Researcher: The target is L antigen family member 3: MATSHGSTNMQREPSVNHATGKLEFSLDVPFPSGREAAIALRSLSPDKEPRKGGITKEMTVTGNTLSVRWTAEEARILRVSVNSFMDHLSLVLETMEMFSSPFSQ

The starting nanobody is: AVQLQASGGGFVQPGGSLRLSCAASGFFLKLYSMGWFRQAPGKEREFVSYISLSGSRTYYEDSVKGRFTISRDNSKNTVYLQMNSLRAEDTATYYCAAILPYKSGRSEEQYLYWGQGTQVTVSS

This is the structural model for those sequences.
């Protein structure tokens, strides 16, 4: 049985998939539109999976939302991959904020 | 659970200073822009200040500009509001809130997560 929990820009503790015994972690990131979500997907995709240690990272766009799912055998490797992704995601989001009009003068 | 905890309020004389803190738990603050709002008794909640994801862009409501400074420390998952030259009209419950950076930070309805608030009372 696979368990996963995704939420809008929320962070949760990794969970154990009882069917596989692997750690799982997921993140859902909403964007202004599907176009921006797809751009983010392409920008973040060049990040290679870490060296083999049972880790996978899969990203998909559905509607306006980028969904990311990790599985990993070790919590340490999962944490490193998630943190690296979060650093890159924050740069993408800041760039998109710079091109939006959050306040008018 | 996702939580924002505002603290640092209190009683202060006019002209005094307070520093509010807003600590996040259960999520990564560095993925959000942040705002402060306040609500005085019998009044609607109003925008006070906003800070972008990196801290490079800040905005202030006109009545607090030059007196209040918003800042953030992403390594501590915390946002601050330094309030100087406090006035009686600054008396309110202050709320911190998190918003996605591409949303309008002035519009309180755009904010996803809200703190419980901390009371600031400016009185002689």
């Amino acid at each position: 049985m696979a368990t996963s929990h995704g939420s809008t820009n929320m962070q949760r503790e990794p969970s154990v998939n009882h069917a596989t015994g692997k750690l799982e972690f997921s993140l859902d990131v909403p964007f202004p539109s599907g176009r921006e979500a797809a751009i983010a997907l392409r920008s973040l995709s060049p990040d290679k999976e870490p060296r083999k240690g049972g880790i996978t990272k899969e990203m998909t766009v559905t509607g306006n939302t980028l969904s990311v799912r990790w599985t990993a055998e070790e919590a340490r490797i999962l944490r490193v991959s998630v943190n690296s992704f979060m650093d890159h995601l924050s740069l993408v989001l800041e760039t998109m904020e710079m091109f939006s009009s959050p306040f008018s003068q | 659970a996702v939580q924002l905890q505002a603290s640092g309020g209190g009683f202060v004389q006019p002209g005094g200073s307070l520093r509010l803190s807003c600590a996040a738990s259960g999520f990564f603050l560095k993925l959000y822009s942040m705002g402060w709002f306040r609500q005085a008794p019998g009044k609607e909640r109003e925008f006070v200040s906003y800070i972008s994801l990196s801290g490079s862009r800040t905005y202030y409501e006109d009545s607090v500009k030059g007196r209040f400074t918003i800042s953030r420390d992403n390594s501590k998952n915390t946002v601050y509001l330094q309030m100087n030259s406090l006035r009686a009209e600054d008396t309110a419950t202050y709320y911190c809130a998190a918003i996605l950076p591409y949303k309008s930070g002035r519009s309180e309805e755009q904010y996803l997560y809200w703190g419980q608030g901390t009371q600031v009372t400016v009185s002689s």

Modeller: All structures and outcomes here are computed predictions, and none has been tested experimentally.

Researcher: Numbering sequentially along each chain, the first step is F28I/L31Y in the binder's CDR1. F28 rests against target Q11 and M86, and L31 against helix residues M86, L89 and S90. What happens?

Modeller: The pair is predicted to weaken binding greatly, so the starting design remains the template, the best design so far. No reliable pose emerges, and neither substitution can be blamed alone.

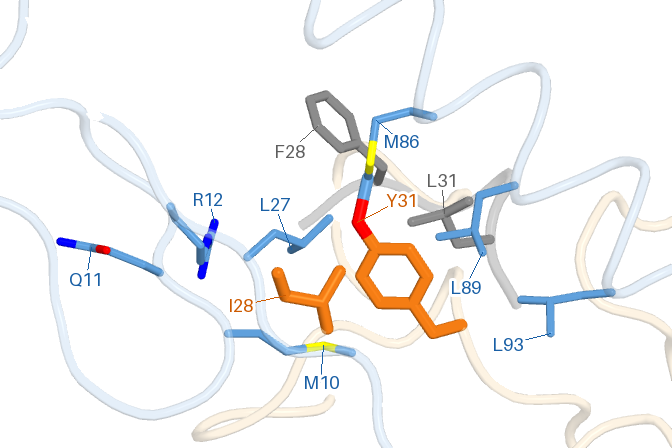
F28I/L31Y near target Q11, M86 and L89, with old side chains gray, new ones orange and target residues blue. Dashes in these pictures mark polar contacts in a single prediction; only those that persist from model to model count as bonds in the text.

Researcher: And L31S alone, at that same helix contact?

Modeller: It is computed to be strongly unfavorable, with no dependable pose. Small, polar serine probably cannot cover the hydrophobic patch around target M86 and L89.

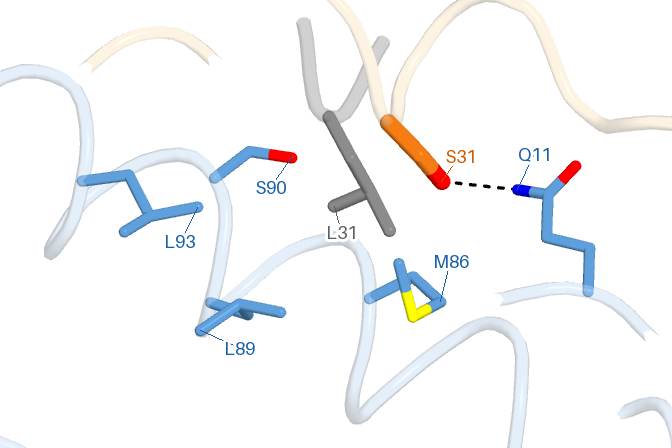
L31S beside target M86, L89 and S90.

Researcher: In CDR3, G105 just grazes target P102 and F103. What about G105L?

Modeller: It is predicted to weaken binding, and the binder's placement becomes uncertain. The loop may need glycine's flexibility or small size.

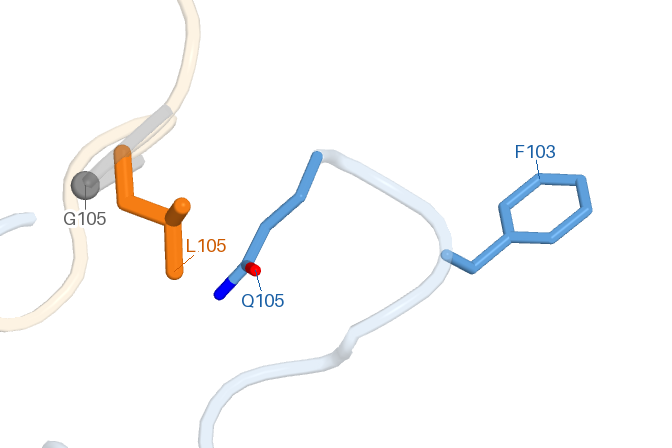
G105L near target F103 and Q105.

Researcher: P101K replaces a CDR3 proline lying against target L93 and E97.

Modeller: That is computed to be unfavorable, leaving no trustworthy contacts. Lysine could in principle pair with E97, but proline's compact ring and backbone restraint may matter more.

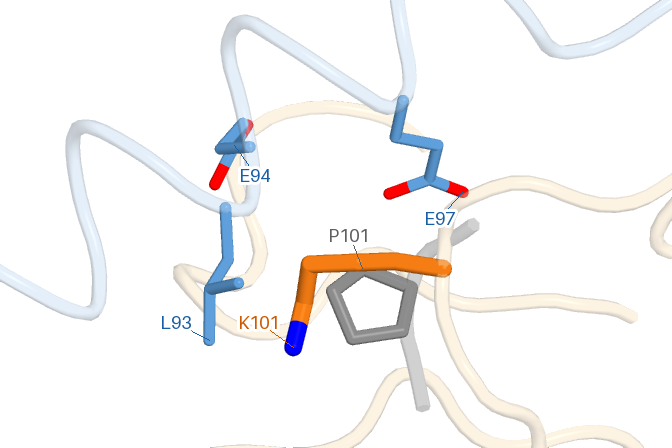
P101K beside target L93, E94 and E97.

Researcher: Y32 in CDR1 touches target N9 and hydrogen-bonds to its backbone. How does Y32G fare?

Modeller: It is predicted to weaken binding sharply, and the pose is unresolved. Glycine presumably gives up those contacts and loosens the loop.

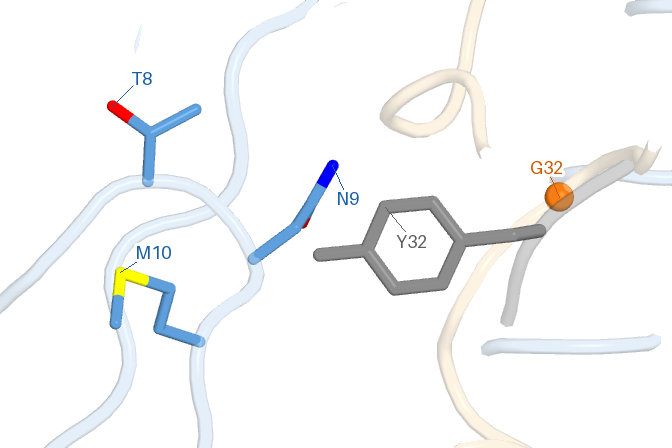
Y32G, overlaid on the earlier pose, near target T8, N9 and M10.

Researcher: S52R/K103D changes CDR2's S52, which brushes target E94 and E97, and CDR3's K103, which brushes P102.

Modeller: Together they are computed to be unfavorable, so the template is still the starting design. Without a credible pose, the contacts offer no explanation.

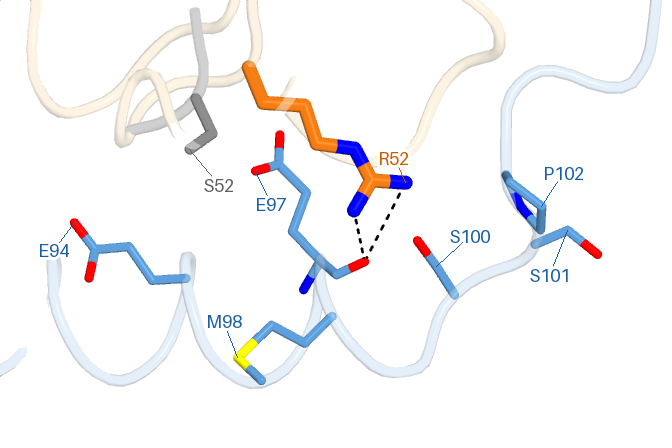
S52R near target E94, E97 and M98.

Researcher: What about L100Q/S104R in CDR3? L100 sits against target N9 and P30, while S104 hardly reaches P102.

Modeller: This is predicted to strengthen binding and becomes the template. The pose shifts, Q100 has no stable contact, and binder S33 loses its hydrogen bond to target E97. R104 lies against E97 and F103 and hydrogen-bonds to the backbone of M98 and S101. Arginine plausibly suits the exposed carbonyls at this helix end, though this step does not separate the substitutions.

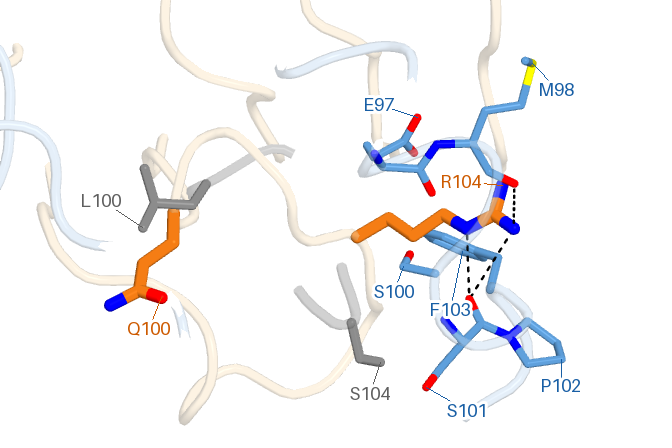
L100Q/S104R, with the old binder overlaid on the new pose, near target E97, M98, S101 and F103.

Researcher: What if R104V replaces that arginine at the helix end?

Modeller: It is predicted to weaken binding. Valine touches target P102 and F103, but its side chain cannot donate hydrogen bonds and has no charge, which may explain the result. Binder R57 also loses a salt bridge to E97.

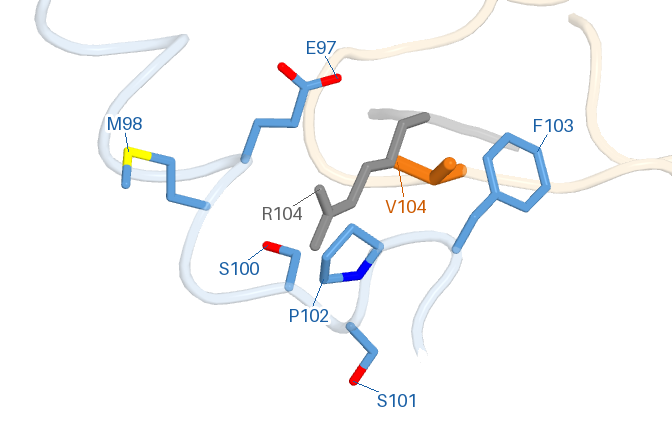
R104V among target E97, M98, P102 and F103.

Researcher: G26 in CDR1 skims target N9 and M10. What does G26Q do?

Modeller: It is computed to be unfavorable. Q26 makes a backbone hydrogen bond to target Q11, but binder K30 stops resting on M86, perhaps costing more than the bond provides.

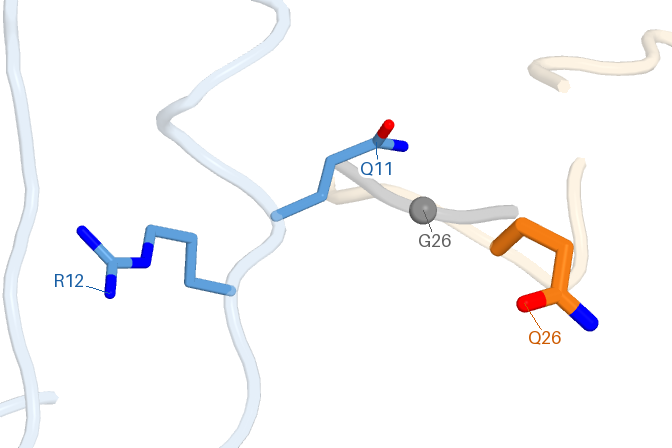
G26Q beside target Q11 and R12.

Researcher: K103G/R104K alters CDR3's K103, now lightly touching target E97, and R104, with its contacts to E97, M98, S101 and F103.

Modeller: Predicted binding is about unchanged, and the template stays. G103 has no persistent contact, and K104 only grazes target S101. The contacts do not explain this tolerance, although retaining positive charge at 104 may help.

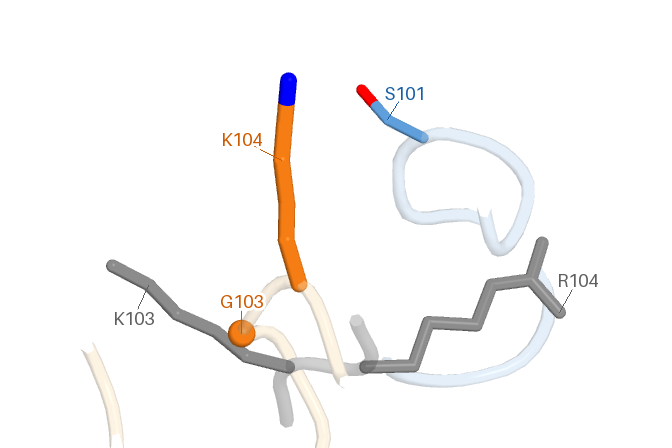
K103G/R104K near target S101, with the old binder overlaid on the new pose.

Researcher: CDR1's K30 leans on target M86 and forms a salt bridge with D87. And K30R?

Modeller: It is computed to be favorable and joins the template. R30 keeps both interactions and adds a hydrogen bond to target S90, probably because its broad guanidinium group can reach neighboring helix turns.

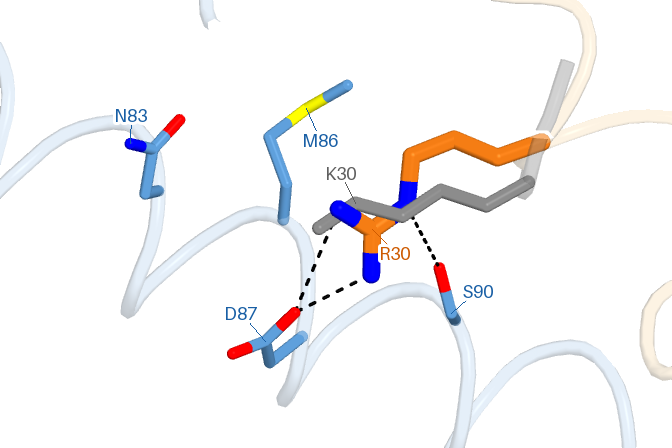
K30R beside target M86, D87 and S90.

Researcher: Binder L31 now nestles among target L27, M86, L89 and L93. How about L31N?

Modeller: It is predicted to weaken binding greatly, with no well-defined pose. Asparagine is close to leucine in size, suggesting that this patch needs hydrophobic character as well as bulk.

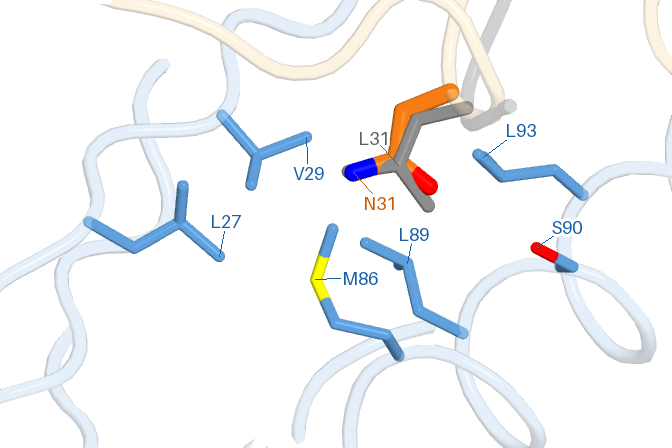
L31N among target L27, M86, L89 and L93.

Researcher: R57H changes a CDR2 arginine that forms salt bridges with target E94 and E97.

Modeller: The computed effect is unfavorable. H57 makes no lasting contact, and binder S56 loses its hydrogen bond to E94. Shorter and mostly neutral, histidine seems a poor partner for these glutamates.

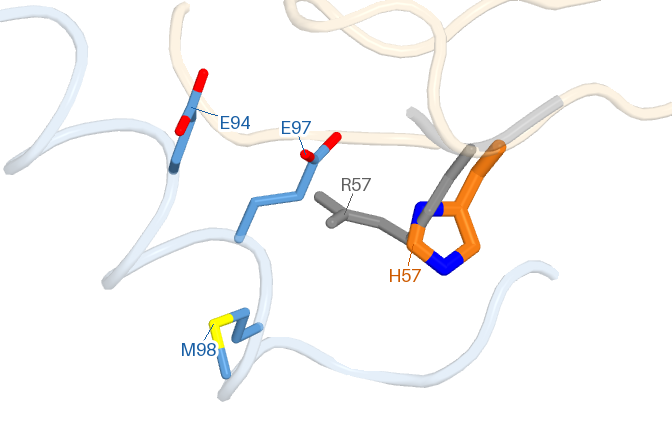
R57H near target E94, E97 and M98.

Researcher: Y102 in CDR3 contacts target F31, P32, E36 and M96. What comes of Y102V?

Modeller: It is predicted to strengthen binding greatly and enters the template. V102 retains F31 and M96 and adds a backbone hydrogen bond to target S100, while binder R104 gains one to E97's backbone. The smaller side chain may let the loop settle closer.

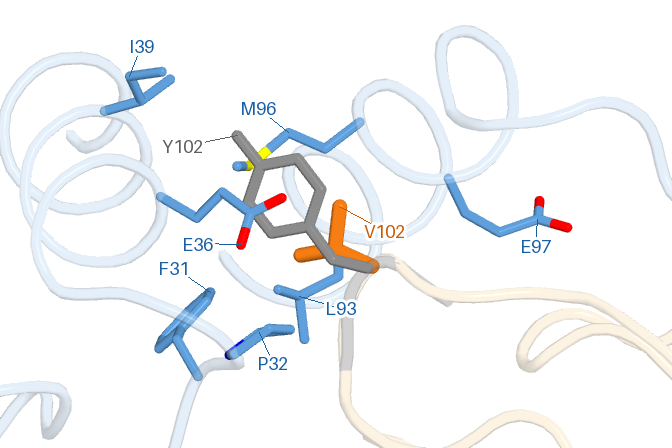
Y102V among target F31, P32, E36 and M96.

Researcher: L31V/R57N changes both the leucine against target L27, M86, L89 and L93 and the arginine against E94, E97 and now M98.

Modeller: That is computed to be unfavorable. V31 loses L27 but keeps the helix contacts, N57 has no consistent partner, and binder R104 loses its bond to E97's backbone and its packing against M98. Shorter reach and lost charge could both contribute.

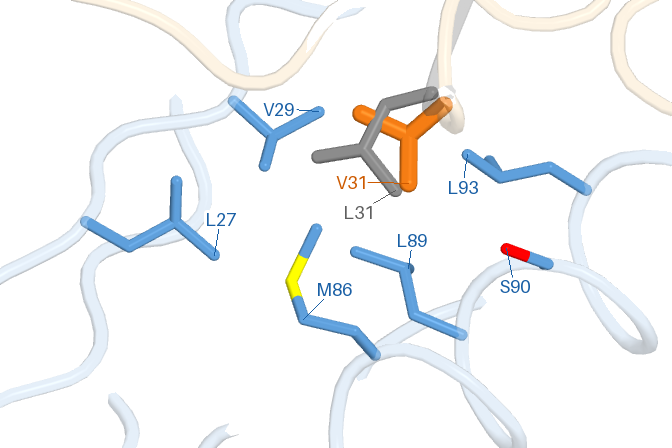
L31V near target L27, M86, L89 and L93.

Researcher: Binder R104 now bonds to the backbone of target E97, M98 and S101, forms a salt bridge with E97 and touches F103. What about R104W?

Modeller: It is predicted to weaken binding, so arginine stays. Tryptophan lies along target S101, P102 and F103, but as with valine, packing apparently cannot replace a positively charged hydrogen-bond donor.

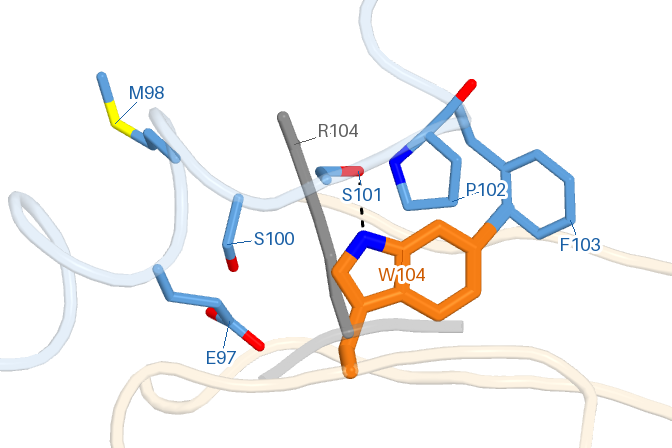
R104W beside target E97, S101, P102 and F103.

Researcher: Which design is best overall?

Modeller: The one carrying K30R/L100Q/Y102V/S104R, computed to be far more favorable than the start, with a confidently modelled interface: AVQLQASGGGFVQPGGSLRLSCAASGFFLRLYSMGWFRQAPGKEREFVSYISLSGSRTYYEDSVKGRFTISRDNSKNTVYLQMNSLRAEDTATYYCAAIQPVKRGRSEEQYLYWGQGTQVTVSS

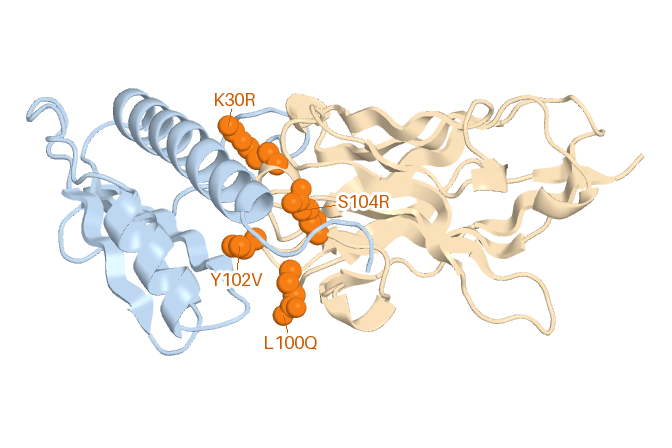
The final complex, with the target pale blue, the binder pale orange and side chains that differ from the start as orange spheres.

Researcher: What does this target want from a binder?

Modeller: The predictions favor hydrophobic packing flanked by positive charge. In CDR1, F28 and L31 cover the patch around target L27 and M86, with leucine the preferred residue tried at 31. Arginines at binder 30, 57 and 104 meet the helix's acidic D87, E94 and E97, and R104 also bonds to backbone at its end. In CDR3, proline at 101 and compact valine at 102 fit against target F31, while binder F47, Y50 and Y59 gather around target F103.

They argue against polar residues at binder 31, uncharged replacements at 57 or 104, stripping the side chain from Y32, and enlarging G26 or G105.